# Shaping a nanobody against a sesame dynein light chain

The target was a dynein light chain from Sesamum. Its site lay mainly along two helical stretches that mix charged and hydrophobic side chains, with a segment near the N-terminus alongside.

Target sequence: MSDYASITSAAQSRGKQVDVKLVEMKRDMMDDAINIAVDALSMFSVHQDVAEYMKKMFDKKHGAPWHCIVGHYFGSYVSHEKDSFIYFHVDNTAVLLYKSGVIVRG

Starting nanobody: QVQLVESGGGLVRTGGSLRLSCAASGSVSGASPMKWYRQAPGLQREWIATILEKPRPYYASSVEGRFTGSRENEETVYLYLNNLEPEDTAVYYCEVVLKDDYDFYWGQGTQVTVSS

Modelled complex:
């Protein structure tokens, strides 16, 4: 079995089991993603509200455009920018967060 | 516009205690997360506590049982640091997030130094 699970994420999320499944992201940004996800799951019961919070916070903190999908299971395959991708679980909730695309001014 | 001011840091011996405060100017609802972070020299910023009106505060495992957060009102939170150890030496910052527009604010921090 791979020793992929993030050693710092589980320690930082007391009372929630955090399991990082795949990451291409620097550690400070990964810690932000997990921390903000725990906040969002504490504040909102609807997964779409969690995803909106995650995406908008990351746009503000780390530069747009970010995308976030939250659910219990889903398949995904996405293109993303360098060092801008994480897929993780908080308990039974899967969170996909990545940066991809160009903001087109209209 | 929100400005945050952290205070209460200082020099303390191992095993000692401090109370940090974070005061926000401007409108901050009790539902906005107010968070504590710390940054030791040469290390990345570390989240340590999140304080909401509800649910109760939650903490990083590195400080759980030793640190306690509380909220006095919508503008002011405290972090009680107990049983301090040299590895707790850091600049401590608070952060607030405004849920309606997702702006975030943090201050310049307060230094905590724990001597042997």
């Amino acid at each position: 079995m791979s020793d992929y699970a993030s050693i710092t994420s589980a320690a930082q999320s007391r009372g929630k089991q955090v399991d990082v499944k795949l990451v291409e992201m620097k550690r400070d940004m990964m810690d932000d993603a997990i921390n903000i996800a725990v906040d969002a799951l504490s504040m909102f019961s609807v997964h779409q509200d969690v995803a909106e919070y995650m995406k908008k916070m990351f746009d503000k903190k780390h530069g747009a455009p970010w995308h976030c999908i939250v659910g219990h299971y889903f398949g995904s395959y996405v293109s993303h920018e360098k060092d801008s991708f994480i897929y993780f679980h908080v308990d039974n909730t899967a969170v996909l967060l990545y940066k991809s695309g160009v903001i087109v001014r209209g | 516009q929100v400005q945050l001011v952290e205070s209460g840091g200082g020099l303390v011996r191992t095993g000692g205690s401090l109370r940090l405060s974070c005061a926000a100017s401007g409108s901050v609802s009790g539902a906005s997360p107010m968070k504590w972070y710390r940054q030791a020299p040469g290390l990345q910023r570390e989240w340590i506590a999140t304080i909401l009106e509800k649910p109760r505060p939650y903490y990083a495992s590195s400080v759980e049982g030793r640190f306690t957060g509380s909220r006095e009102n919508e503008e002011t939170v405290y972090l009680y640091l107990n049983n301090l150890e040299p590895e707790d030496t850091a600049v401590y910052y608070c952060e607030v997030v405004l849920k309606d527009d997702y702006d975030f604010y943090w201050g310049q921090g307060t230094q905590v130094t724990v001597s042997s």

Nothing was measured in a laboratory: every structure and every outcome was a computed prediction. Numbering runs sequentially along each chain, not by an antibody scheme, and residues belong to the nanobody unless marked as the target's.

At the start, CDR1, CDR2 and framework residue W47 faced the target stretch from N35 to M43, while CDR3 covered target Y53 to K61. Each trial altered the current lead, the best design up to that point.

## CDR3 and the target's lysines

Trial 1 combined D101G and F104H, and predicted binding was greatly diminished. D101 had only grazed target K60, whereas F104 had rested against target K60 and K61. The variant could not be placed reliably. Histidine may be too polar for the lysines' hydrocarbon stems, though glycine could also have loosened the loop.

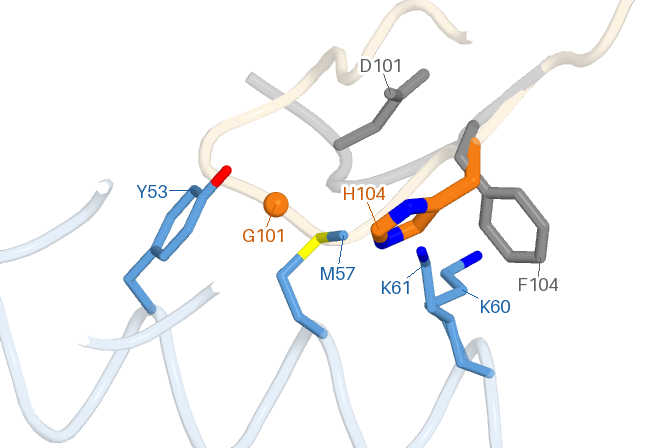
D101G and F104H overlaid on the earlier pose, with old side chains gray, new ones orange, and target Y53, M57, K60 and K61 blue. Only one of the repeated predictions is pictured each time, with dashes for its possible hydrogen bonds; some don't hold up in repeat predictions, and the text doesn't count them.

Trial 2, Y102E with D103L, was flagged for a large predicted loss of affinity. Y102 had lain against target Y53, K56 and M57, and D103 had formed a salt bridge with target K60. No dependable pose emerged, and losing either the ring or the charge pair could have been responsible.

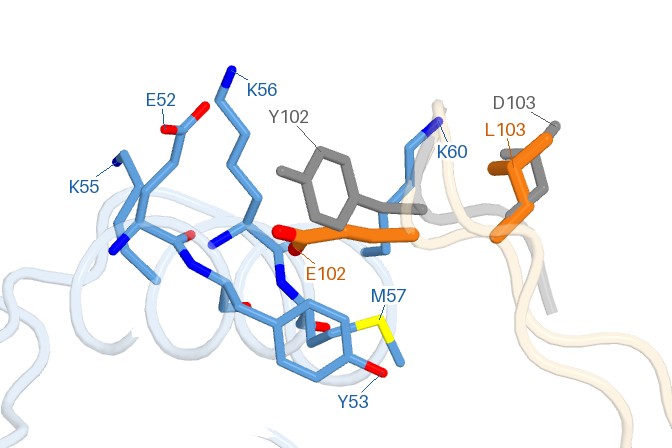
Y102E and D103L overlaid on the earlier pose, near target Y53, K56, M57 and K60.

## CDR2 around target D39

Trial 3 paired L52F with Y58R, and the computed outcome was strongly positive for binding. L52 had lacked a steady partner, but F52 settled against target D39, S42 and M43. R58 kept the tyrosine's contact with target V38, adding a salt bridge to target D39 and hydrogen bonds to target S13 and the target N35 backbone. T50 also began to touch and hydrogen-bond with target D39. A broader hydrophobic surface and a complementary charge plausibly both helped, and this became the current lead.

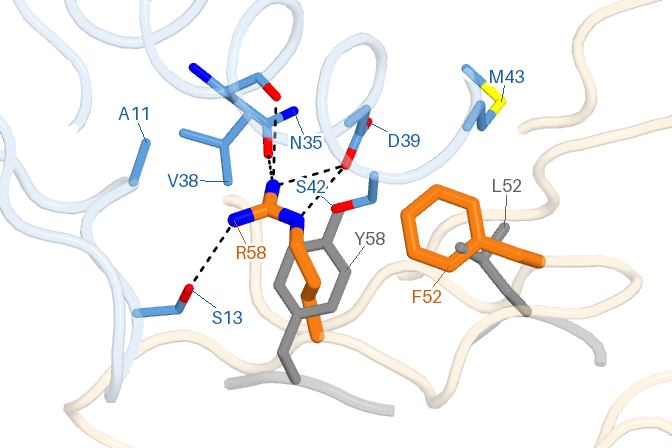
L52F and Y58R with target S13, N35, V38, D39, S42 and M43.

In trial 4, the T50V and Y59F variant was predicted to be a far weaker binder. It had no credible pose. Valine resembles threonine in shape but lacks the hydroxyl suited to bonding with target D39. Since Y59 had only brushed target Q12 and S13, T50V seemed the likelier cause, though it was not isolated.

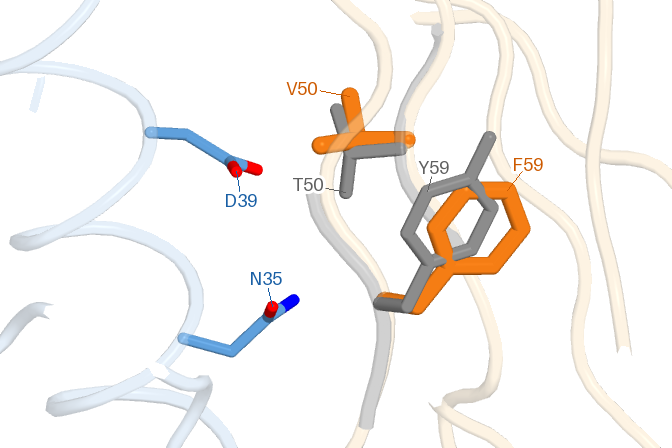
T50V and Y59F overlaid on the earlier pose, near target N35 and D39.

Trial 5 combined R58N and Y59F, and modelled binding fell sharply. The complex could not be confidently arranged. Short, neutral asparagine cannot reproduce arginine's salt bridge to target D39, although Y59F, shared with the previous trial, may have contributed.

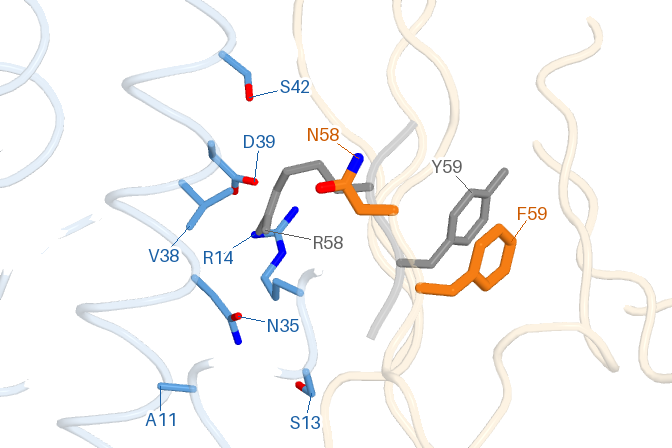
R58N and Y59F with target S13, N35, V38 and D39.

## Around target M43 and Y53

Trial 6, P33V with M34R, registered a predicted gain in affinity. P33 had leaned on target M43, while V33 only skimmed target M43 and Y53. Position 34 had no steady target contact before or after. The contacts did not explain the gain, but both substitutions were carried forward.

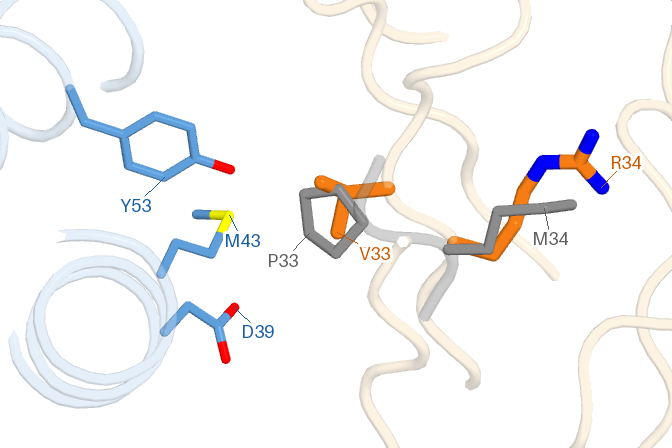
P33V and M34R with target D39, M43 and Y53.

Trial 7 paired F52L with E95N, and the computed effect on binding was strongly negative. Leucine kept target M43 but no longer reached target D39 or S42, and N95 gave up the salt bridge to target K61. T50 lost its hold on target D39, while R58 traded its bond to target S13 for contact with target R14. Either substitution could have done the damage.

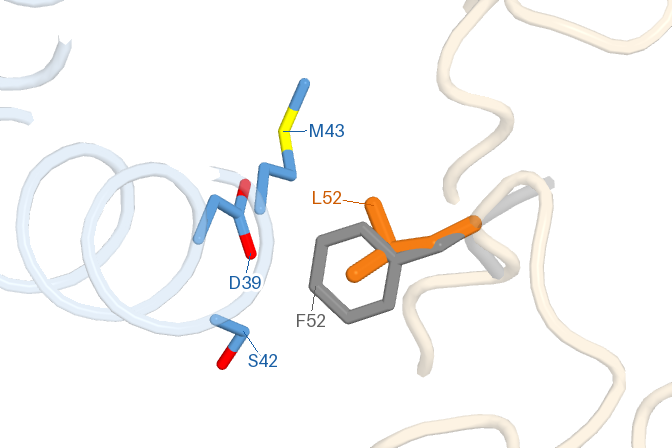
F52L with target D39, S42 and M43.

In trial 8, the K99V variant was predicted to bind more strongly than the current lead. The lysine had lacked a stable partner, whereas valine sat against target Y53, suggesting that a compact hydrophobic group suited that ring. Y102 gained a hydrogen bond to target E52 and contact with target K60, although R58 lost its bond to target S13. K99V was kept.

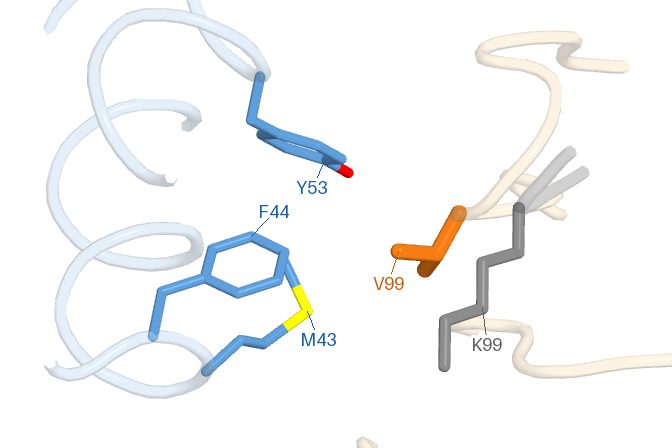
K99V with target M43, F44 and Y53.

## Charged patches on the two helices

Trial 9 introduced K35Y, and predicted binding was greatly reduced. K35 had hydrogen-bonded to target N35 and formed a salt bridge with target D39. Tyrosine offered only a hydrogen bond to that aspartate. T50 also parted from target D39, and V99 from target Y53, so the bulky neutral ring apparently disturbed the wider fit.

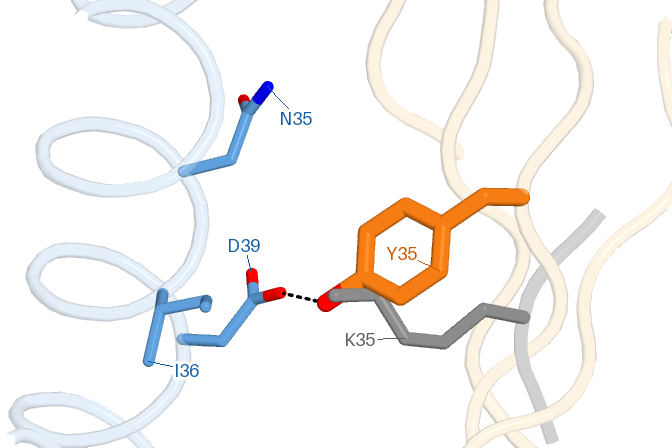
K35Y with target N35, I36 and D39.

Trial 10, F104D, brought a large predicted drop in affinity. The ring had covered target K60 and K61, and without it no reliable pose was found. An acid might seem a natural partner for lysines, but packing against their nonpolar stems probably mattered more here.

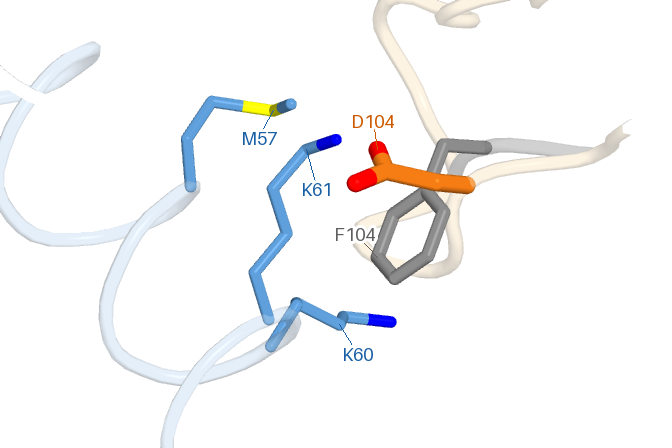
F104D overlaid on the earlier pose, near target M57, K60 and K61.

Trial 11 set K35R against the current lead, and the computed outcome was negative for binding. Arginine kept the salt bridge to target D39 and added one to target D32, but lost the hydrogen bond to target N35. Retaining the charge may explain why it cost less than tyrosine, while lysine's smaller tip seemed the better fit.

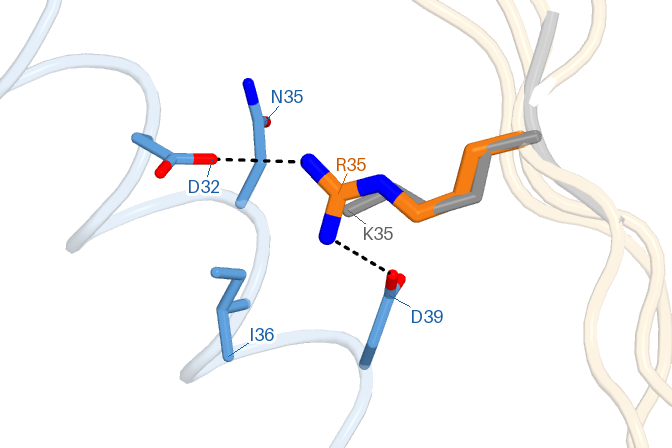
K35R, with the old binder overlaid on the new pose, near target D32, N35 and D39.

In trial 12, the T50L variant was modelled as a much weaker binder. Leucine touched target D39 and M43 but could not supply threonine's hydrogen bond. The pose shifted: K35 and W47 lost contacts with target N35, and F52 slipped off target D39. New contacts, including W47 with target R14 and P55 with target M43, evidently did not compensate.

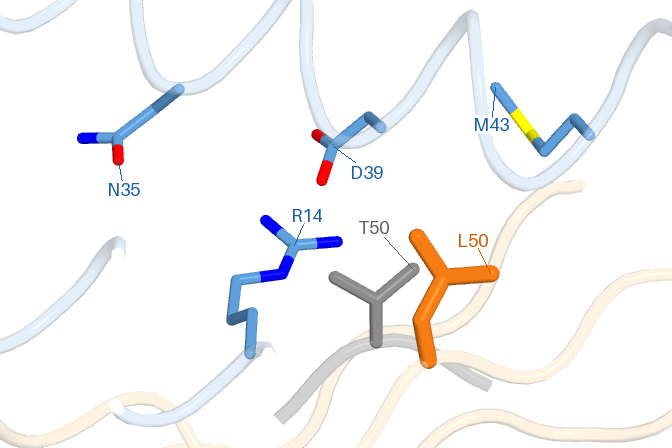
T50L with target R14, N35, D39 and M43.

## Across CDR3 and CDR2

Trial 13 introduced D101Q, and predicted binding was essentially preserved. A glancing contact with target K60 became a backbone hydrogen bond, while V33 lost contact with target M43. The side chain at 101 seemed to matter little, and the current lead kept its aspartate.

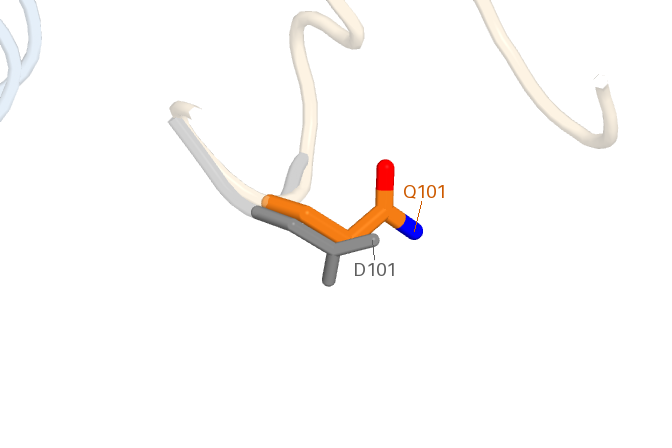
D101Q, with no target residue near enough to be drawn.

Trial 14, R58F with V97W, was flagged for a steep loss of predicted affinity. R58 had touched target V38 and paired with target D39, and V97 had nestled against target M57. The variant had no trustworthy pose, perhaps because of the lost charge, crowding by tryptophan, or both.

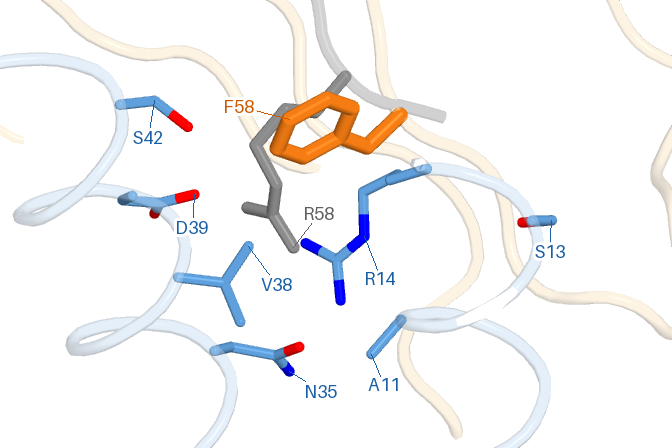
R58F with target S13, N35, V38 and D39.

Trial 15 paired F52I with Y102G, and the computed result was very unfavorable for binding. Isoleucine retained target D39 and M43 but lost target S42. Y102 had bonded to target E52 and spanned target Y53, K56, M57 and K60, whereas glycine merely brushed the last two. T50 let go of target D39, and R56 came near the like-charged target R14. Removing the tyrosine was plausibly costly, but its share could not be separated.

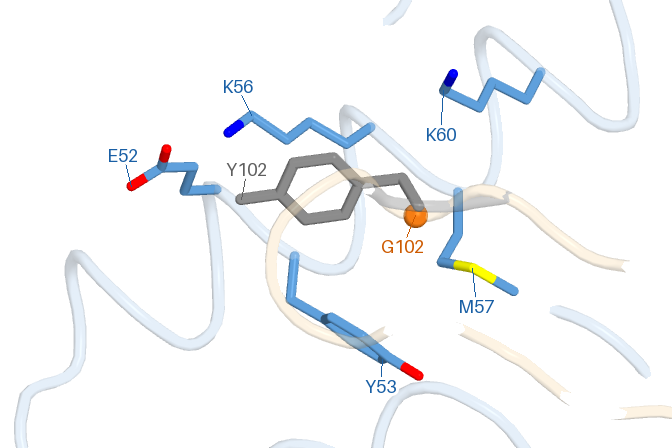
Y102G with target E52, Y53, K56, M57 and K60.

In trial 16, the F104R variant was expected to bind far more weakly. No convincing pose remained. Arginine replaced the ring lying on target K60 and K61 with a charge those lysines would probably repel. Since aspartate had also fared badly, the missing hydrophobic ring was the simplest shared explanation.

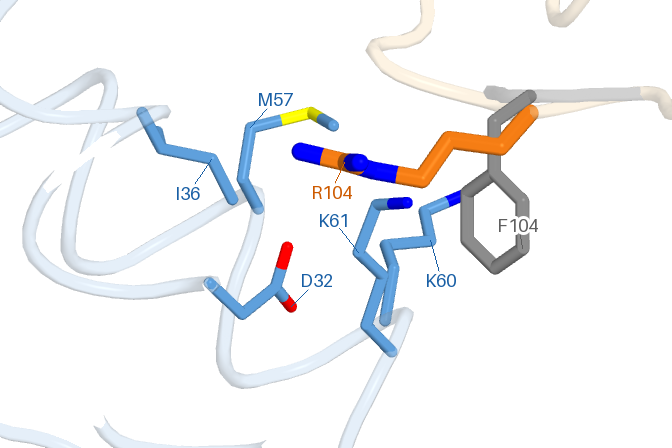
F104R overlaid on the earlier pose, near target M57, K60 and K61.

Trial 17 combined F52S and R58M, and modelled binding was severely diminished. Serine kept none of the phenylalanine's packing, and methionine touched target R14 instead of target V38 and D39. The hydrogen bonds from K35 to target N35 and from T50 to target D39 also disappeared, suggesting that these neighboring contacts supported one another.

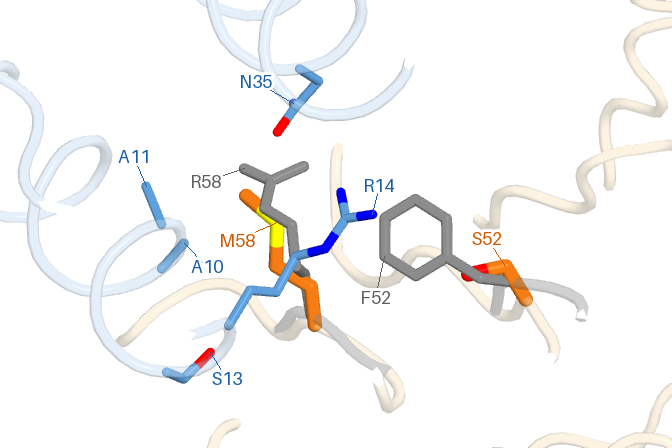
F52S and R58M, with the old binder overlaid on the new pose, near target S13, R14 and N35.

## The whole interface

The best design came from trial 8 and carried P33V, M34R, L52F, Y58R and K99V. It had a confidently modelled interface and was predicted to bind far better than the starting nanobody.

Final sequence: QVQLVESGGGLVRTGGSLRLSCAASGSVSGASVRKWYRQAPGLQREWIATIFEKPRPRYASSVEGRFTGSRENEETVYLYLNNLEPEDTAVYYCEVVLVDDYDFYWGQGTQVTVSS

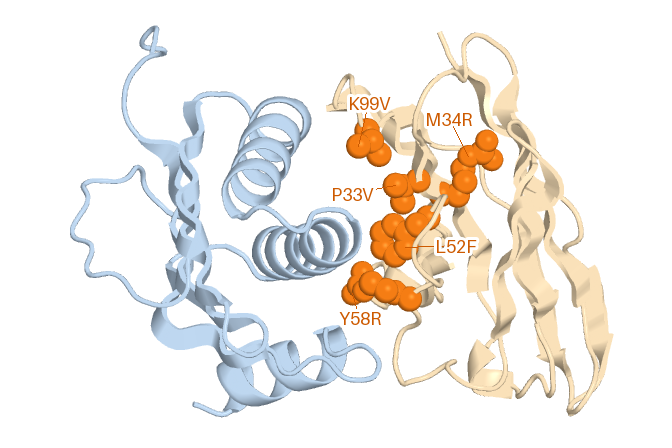
The final complex, with the target pale blue, the binder pale orange, and side chains that differ from the start as orange spheres.

Around target D39, the predictions favored a polar network: lysine at 35, a small hydroxyl-bearing threonine at 50 and arginine at 58, beside a phenylalanine at 52 reaching target S42 and M43. The evidence for 52 and 58 came only from paired substitutions.

Along target Y53 to K61, they favored hydrophobic packing, most clearly from valine at 99 and phenylalanine at 104. The best design also retained V97, the aromatic Y102, and the acids E95 and D103 opposite the target's lysines, though none was tested alone.

The predictions argued against either charge at 104, a bulkier residue at 35, a nonpolar one at 50, and combinations that removed the rings at 52 or 102 or the positive charge at 58.